# Designing a minibinder for a Pseudoalteromonas heme NO-binding protein

The target is a heme NO-binding domain-containing protein from Pseudoalteromonas.

Target sequence: MKGVIFQSLEGLVLTHRDMACWNQLLAKNAPKDRAYVSVNNYPDQELNALVSDICIELQLSRAKVLNQFGRYLFNYFMKHYSVVVGHYSHFEALILNIDSVIHKEVSKLYQNTNLPTMDCMMVCPGHIVMHYQSPRQLCFLAEGLIYGAGEYFLMDVTIEHEQCLLREDERCTLNIYYQPAK

Starting binder: MLTEEEFETLERFHLGELSEEERKEAIRGGPYMKLNLEAHEKKQDIRGPMSPEKQKRIFKELREAWEKARAQ

Backbone model:
Amino acid sequence: MKGVIFQSLEGLVLTHRDMACWNQLLAKNAPKDRAYVSVNNYPDQELNALVSDICIELQLSRAKVLNQFGRYLFNYFMKHYSVVVGHYSHFEALILNIDSVIHKEVSKLYQNTNLPTMDCMMVCPGHIVMHYQSPRQLCFLAEGLIYGAGEYFLMDVTIEHEQCLLREDERCTLNIYYQPAK
Amino acid sequence: MLTEEEFETLERFHLGELSEEERKEAIRGGPYMKLNLEAHEKKQDIRGPMSPEKQKRIFKELREAWEKARAQ
């Protein structure tokens, strides 16, 4: 998992708690003197341990923590990758092209990647179907990113999961319903 | 809503089975086809074509979701 993901997770904790809380989470779940560098890889187990203890700290389910984390991470991408995301003028354009965005722009920064596969189809106005596949068990994080995109484009978004197969790869079908926010 | 013909056109495009004239006609057919075809075309340009086995699996799952949405 890339260090930028852990830096975003620190940011989420700071919105709910403080740096002392984050340092205690690190002391329990990371090696001594851990410093997350955006472009470096760190163990997925370390992320999972931090997320688990954040769930306990915030008294929230893993799905809810990952959703909030995804919303935070989307704002981080807008701030640091705004040129890429800013090419898309509306929600549908971004979501239908999200696999291309990730694999074109993110792959330039990574030498060794396990990037998710996202195959999308707009079945009608207000309904996009996404087939999500990844070796990581982070479909709720992807869901949070879509919610964050909805907030950015002033859309009310509802997401229904139809199928989550958790074997070697996580495979989910996401039904993404959206309409302009009031 | 995508029609059955429109869904099959997207599948044929992904398999490389559409002529340039068929693609242009599908894009003129409506905003749903244009957005879907342009997104799939860009994905193929960046990622390359997917394997036939992976394609069949993904389109089976997308068809199931699309059929469920039509029934509502």

None of these binders has been made or tested; all structures and outcomes are computed predictions.

## Asn36Ile/Glu61Tyr

Problem: The starting binder is the incumbent, or best design so far. Its Asn36, in helix 3, lies against target Met121 and Met122 and hydrogen-bonds to the Met122 backbone. Its Glu61, in helix 4, touches and hydrogen-bonds to target His131. How does Asn36Ile/Glu61Tyr compare?

Solution: The mutant ranks far lower and is dropped. No reliable binding pose emerges. Isoleucine's side chain cannot hydrogen-bond to the target strand, and tyrosine is much bulkier than glutamate, so either change could be responsible.

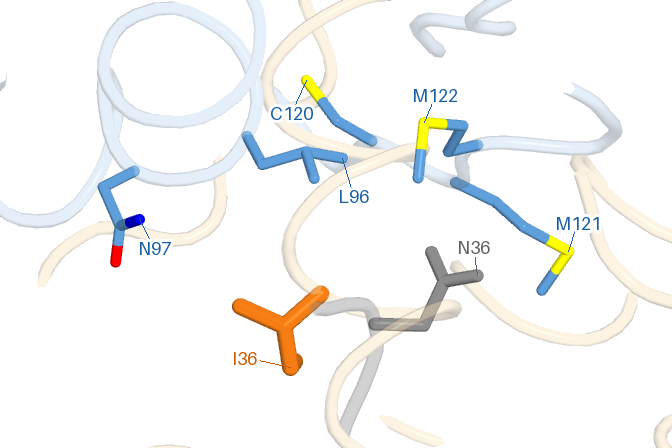
Asn36Ile overlaid on the earlier pose near target Met121 and Met122, with the old side chain gray, the new one orange and target residues blue. Throughout, dashed lines are the polar contacts of just the one model drawn; some don't hold up in repeat predictions, and the text doesn't count them.

## Ile46Glu

Problem: Binder Ile46, in helix 3, rests on Ser100, His103 and Lys104 of a target helix. What does Ile46Glu do?

Solution: It ranks higher and becomes the incumbent. Glu46 hydrogen-bonds to target Ser100 and forms a salt bridge with Lys104. An acid plausibly suits this polar patch, especially as binder Lys42 now sits near the same target lysine.

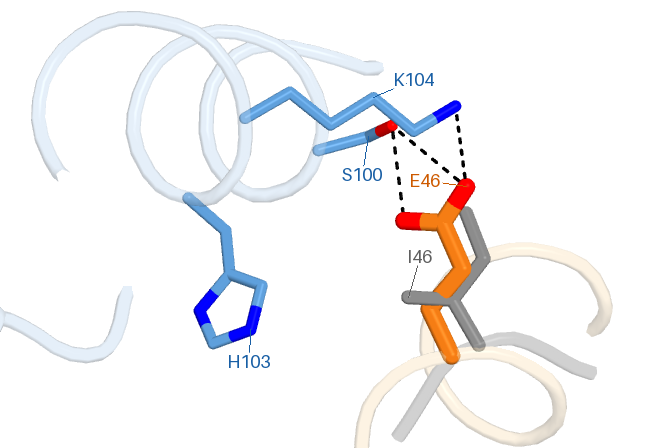
Ile46Glu with target Ser100, His103 and Lys104.

## Arg47Asn/Ile58Ser/Lys68Thr

Problem: Binder Arg47 in helix 3 pairs with target Asp99, touches His103 and hydrogen-bonds to Thr117. In helix 4, Ile58 covers target Asp119 and His131, and Lys68 pairs with target Glu162. How does Arg47Asn/Ile58Ser/Lys68Thr fare?

Solution: This mutant falls far below the incumbent. Asn47 still reaches target Asp99 and His103, and Ser58 hydrogen-bonds to Asp119 and His131, but Thr68 has no lasting contact. Binder Glu61 also loses its hydrogen bond to His131. The new bonds probably cannot make up for the lost salt bridges, though no single change can be blamed.

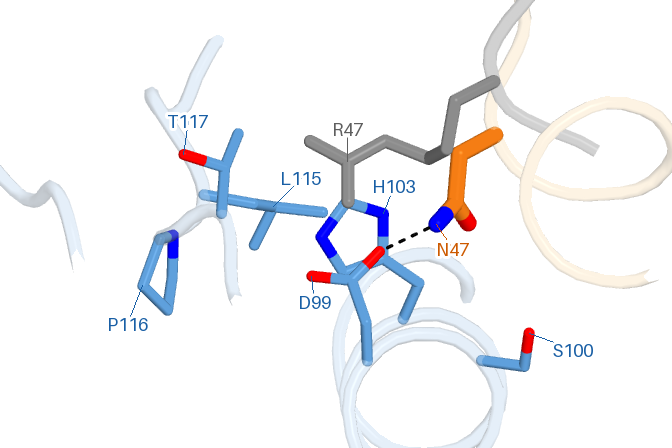
Arg47Asn with target Asp99, His103 and Thr117.

## Asn36Leu/Lys42Leu/Phe59Leu

Problem: Binder Asn36 bonds to the target Met122 backbone, Lys42 sits near the like-charged target Lys104, and Phe59 in helix 4 leans on target Met121. What comes of Asn36Leu/Lys42Leu/Phe59Leu?

Solution: The ranking is far lower, and the incumbent stays. The mutant cannot be placed on the target with confidence. As with isoleucine, leucine at 36 removes the amide that bonds to the strand. That is a plausible shared cause, but other changes accompany it both times.

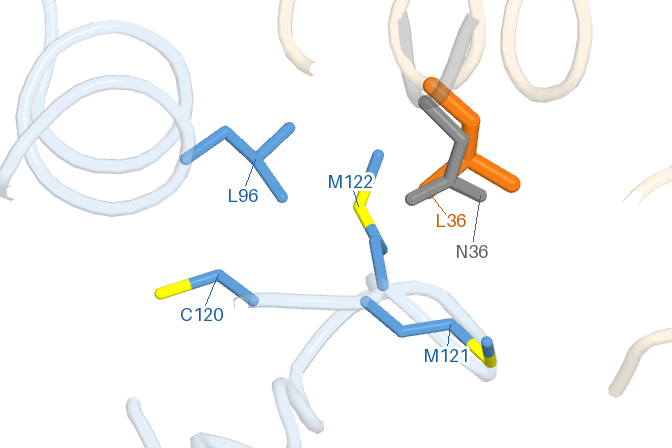
Asn36Leu overlaid on the earlier pose near target Met121 and Met122.

## Lys42Glu

Problem: Binder Lys42, in helix 3, places a positive charge near target Lys104. How does Lys42Glu rank?

Solution: It ranks lower and is not kept. Glu42 hydrogen-bonds to target Tyr88 but makes no salt bridge with Lys104. The contacts do not explain the decline. One possibility is repulsion from binder Glu46, a helical turn away.

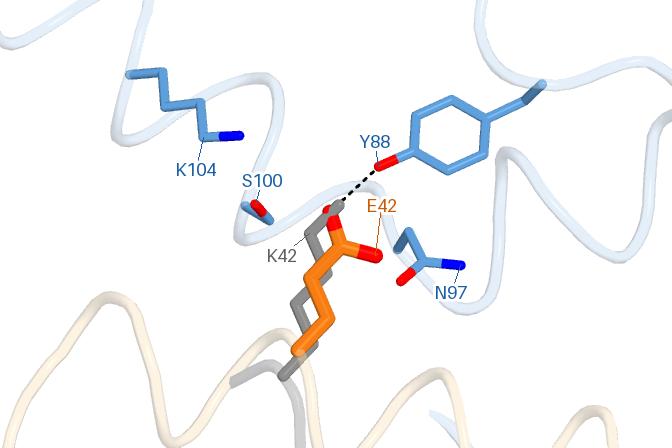
Lys42Glu with target Tyr88, Asn97, Ser100 and Lys104.

## Leu2Glu

Problem: Binder Leu2, in the N-terminal loop, nestles against target Met121 and Val123, and its backbone hydrogen-bonds to that of Val123. What follows from Leu2Glu?

Solution: The mutant ranks below the incumbent. Glu2 holds no stable contact, and binder Met1, Tyr32 and Leu62 lose touch with target Val123, Cys124 and His131, respectively. A charged side chain likely suits this hydrophobic surface poorly, loosening the terminus.

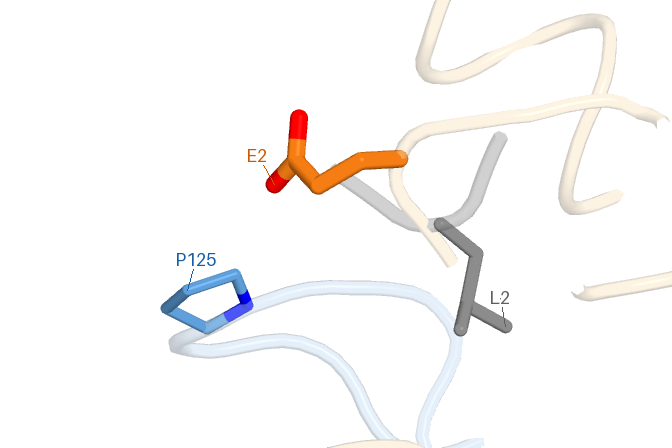
Leu2Glu near target Pro125, with the old binder overlaid on the new pose.

## Arg47Phe/Glu67Ala

Problem: Binder Arg47 engages target Asp99, His103 and Thr117, while Glu67 in helix 4 has no regular target partner. Where does Arg47Phe/Glu67Ala land?

Solution: It lands lower, leaving the incumbent in place. Phe47 lies across target Asp99, Ser100 and His103, and Ala67 remains out of contact. Binder Lys43 picks up a salt bridge with Asp99. Even so, the ring may be a poor substitute for arginine's charge and hydrogen bonding, although an effect of Ala67 cannot be excluded.

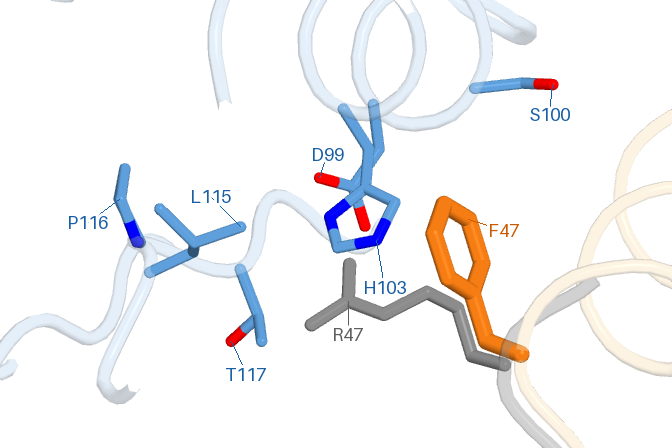
Arg47Phe with target Asp99, Ser100, His103 and Thr117.

## Glu46Ile/Arg47Phe/Arg57Lys

Problem: Binder Glu46 bonds to target Ser100 and Lys104, and Arg47 pairs with target Asp99. Arg57 in helix 4 hydrogen-bonds to target Gln133 and presses against the like-charged Arg171. What happens with Glu46Ile/Arg47Phe/Arg57Lys?

Solution: The incumbent holds, as this mutant ranks lower. Ile46 touches only target Ser100, Phe47 again covers Asp99, Ser100 and His103, and Lys57 stays beside Arg171 without the Gln133 bond. All three positions give up polar interactions, which may together account for the result.

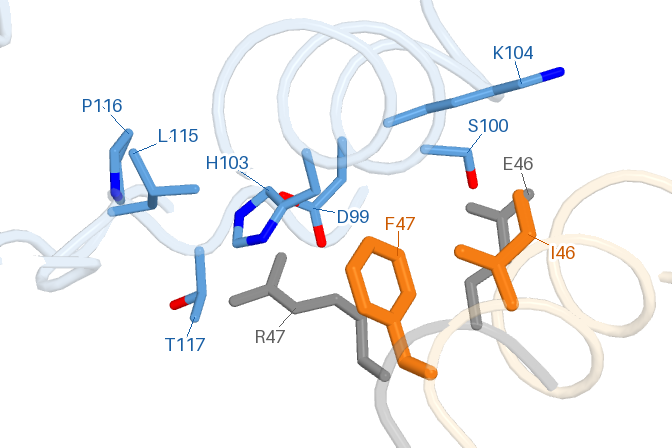
Arg47Phe and Glu46Ile with target Asp99, Ser100, His103 and Lys104.

## Lys43Met

Problem: Binder Lys43, in helix 3, runs alongside target Asp99 and forms a salt bridge with Asp119. What is the effect of Lys43Met?

Solution: This lone change ranks far lower and is discarded. The prediction gives no dependable pose. Methionine is long and flexible like lysine but uncharged, so the positive charge between these target aspartates appears central to predicted binding.

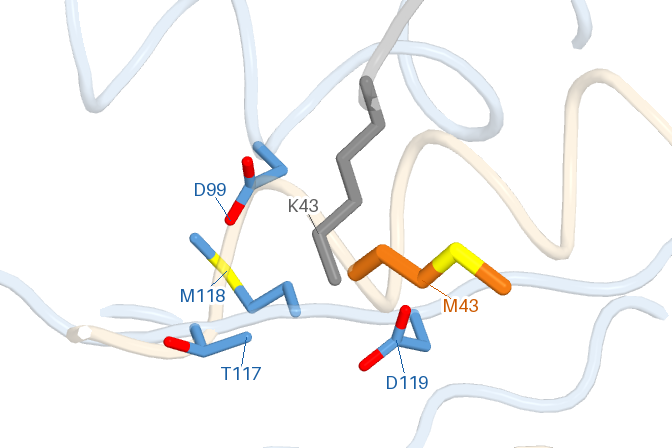
Lys43Met overlaid on the earlier pose near target Asp99, Met118 and Asp119.

## Leu2Ala

Problem: Binder Leu2 sits on target Met121 and Val123, with a backbone bond to the latter. How does Leu2Ala perform?

Solution: Alanine ranks lower, so leucine stays. Ala2 only grazes target Val123 and Cys124. Binder Met1 loses target Val123 and binder Phe7 loses Met121, while new contacts, such as binder His14 with Met121, evidently do not compensate. A methyl group seems too small to anchor the terminus.

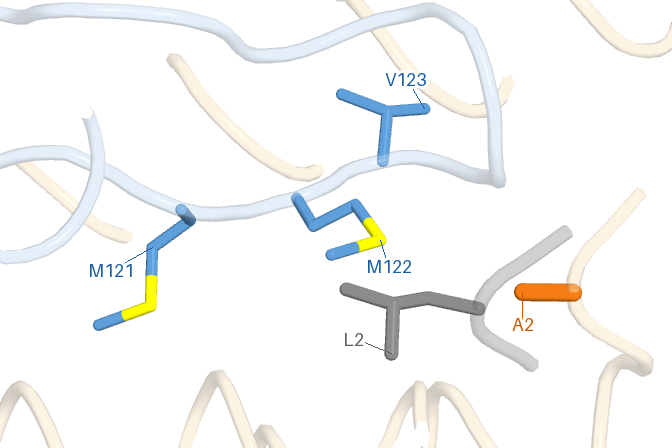
Leu2Ala with target Met121, Met122 and Val123.

## Tyr32Ile/Lys42Glu/Glu46Ile

Problem: Along binder helix 3, Tyr32 rests on target Cys124 and Pro125, Lys42 is near target Lys104, and Glu46 bonds to target Ser100 and Lys104. How does Tyr32Ile/Lys42Glu/Glu46Ile compare?

Solution: The mutant ranks higher, and all three changes enter the new incumbent. Ile32 keeps target Cys124 and Pro125 and adds Met122. Glu42 brushes target Asn97 and Ser100, while Ile46 again lies on Ser100, His103 and Lys104.

Ile32 may fit the hydrophobic strand better, but it is never tried alone. Glu42 also no longer has an acid beside it at 46, which could explain why a previously unfavorable change is tolerated.

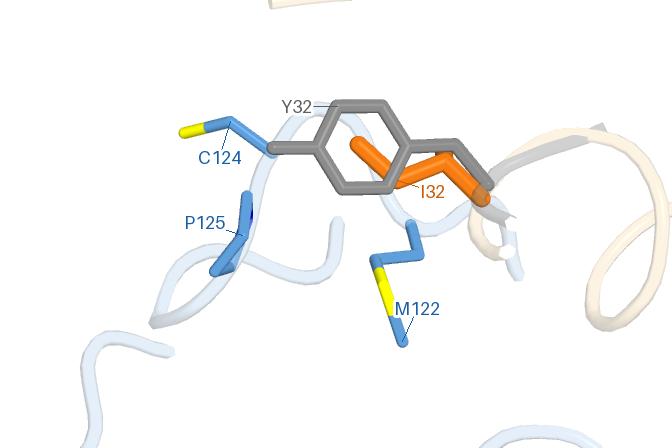
Tyr32Ile with target Met122, Cys124 and Pro125.

## Leu62Ala

Problem: Binder Leu62, in helix 4, contacts Val129 on a target strand. What does Leu62Ala bring?

Solution: It brings a lower rank and is set aside. Ala62 touches target Met121 instead. Binder Lys54 gains a salt bridge with target Asp119, but binder Leu2 loses its Met121 contact and its backbone bond to Val123. Shrinking the side chain probably shifts the binder on the sheet, at the expense of its terminus.

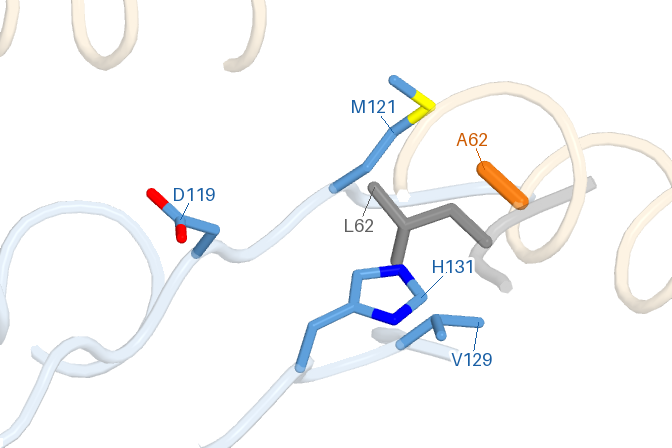
Leu62Ala with target Met121, Val129 and His131.

## Phe13His/Gln44Glu

Problem: Neither binder Phe13 in helix 1 nor Gln44 in helix 3 keeps a contact with the target. How does Phe13His/Gln44Glu fare?

Solution: Ranking higher, it takes over as incumbent. Neither new residue engages the target, and binder Leu35 loses its contact with target Met122. The contacts leave the gain unexplained; it may come from effects within the binder.

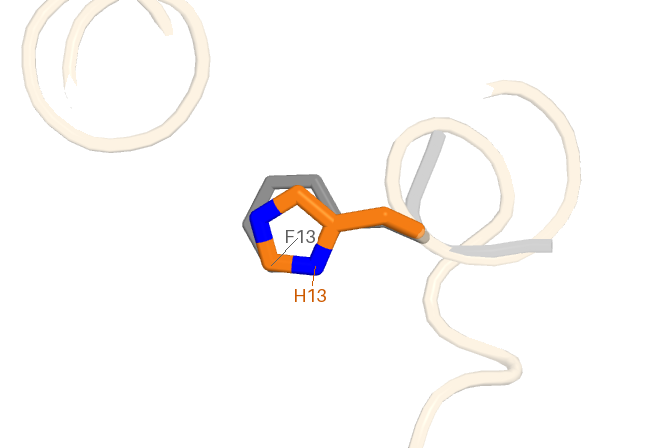
Phe13His, with no target residue close enough to draw.

## Leu2Tyr/Glu64Ser/Lys68Phe

Problem: Binder Leu2 holds target Met121 and Val123. In helix 4, Glu64 skims target Gln163 and Lys68 forms a salt bridge with target Glu162. What results from Leu2Tyr/Glu64Ser/Lys68Phe?

Solution: The result ranks far below the incumbent. Tyr2 only glances off target Met122 and Val123, Ser64 has no stable partner, and Phe68 scarcely reaches target Tyr177. Binder Glu42 gains a salt bridge with target Lys104, but losing both the terminal anchor and the Glu162 pairing likely outweighs it.

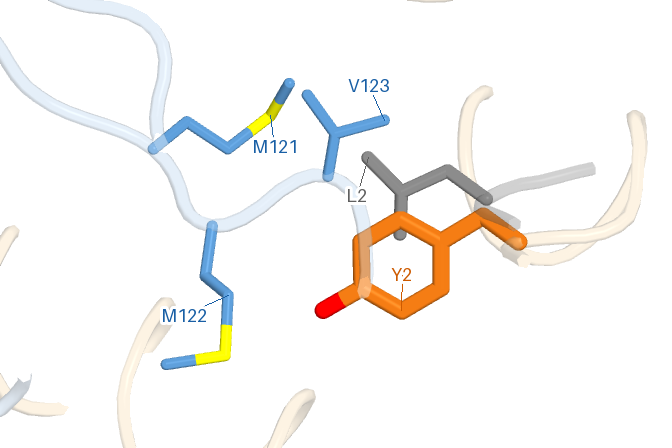
Leu2Tyr with target Met121, Met122 and Val123.

## Lys43Ile/Glu61Val

Problem: Binder Lys43 pairs with target Asp119 and hydrogen-bonds to the Met118 backbone. Binder Glu61 hydrogen-bonds to target His131 and pairs with Arg171. Where does Lys43Ile/Glu61Val rank?

Solution: It ranks far lower and is rejected. No trustworthy pose is found. Both changes put hydrocarbon where a charged group met its opposite. Given Lys43Met, losing the lysine could be enough, so the role of Val61 remains uncertain.

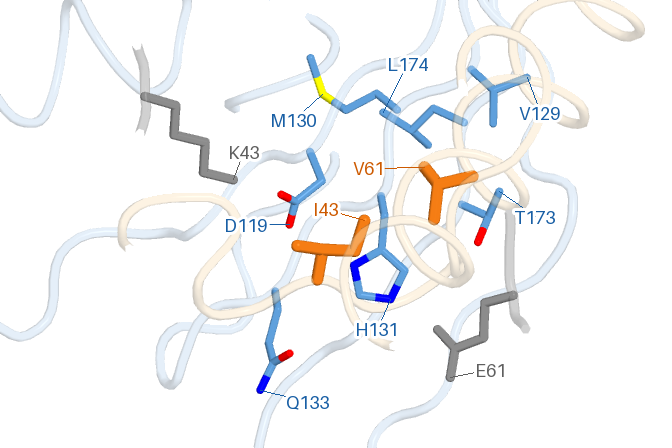
Lys43Ile and Glu61Val overlaid on the earlier pose near target Asp119, His131 and Gln133.

## The final design

The best design ranks far higher than the start and has a confidently predicted interface. It carries Phe13His/Tyr32Ile/Lys42Glu/Gln44Glu, with position 46 back at its original isoleucine.

Final binder: MLTEEEFETLERHHLGELSEEERKEAIRGGPIMKLNLEAHEEKEDIRGPMSPEKQKRIFKELREAWEKARAQ

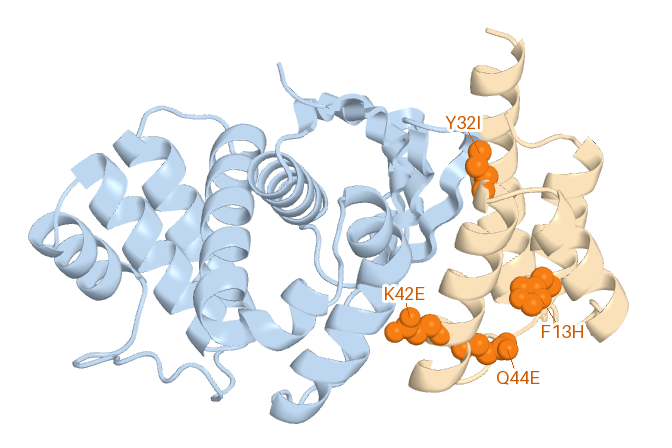
The final complex, with the target pale blue, the binder pale orange and side chains that differ from the start as orange spheres.

## What this target wants from a binder

The predictions favor well-fitted hydrophobic side chains over target Met121 to Pro125 and Val129. Binder Leu2 and Leu62 have direct support from single changes, and Met1, Phe7, Leu10, Ile32, Phe59, Ala65 and Trp66 complete that surface. Asn36 adds a hydrogen bond to the target Met122 backbone.

Around this patch, the predictions favor complementary charges, most clearly binder Lys43 at target Asp119. Binder Arg47 at target Asp99, Glu61 at His131 and Arg171, and Lys68 at Glu162 also look worth keeping, though they and Asn36 are only changed in combinations. Binder position 46, facing target Ser100 and Lys104, can take glutamate or isoleucine depending on its neighbors.

The predictions argue against acidic, tiny or bulky aromatic residues at binder position 2, alanine at 62, hydrophobic replacements at 36 and 43, and acids at both 42 and 46 together.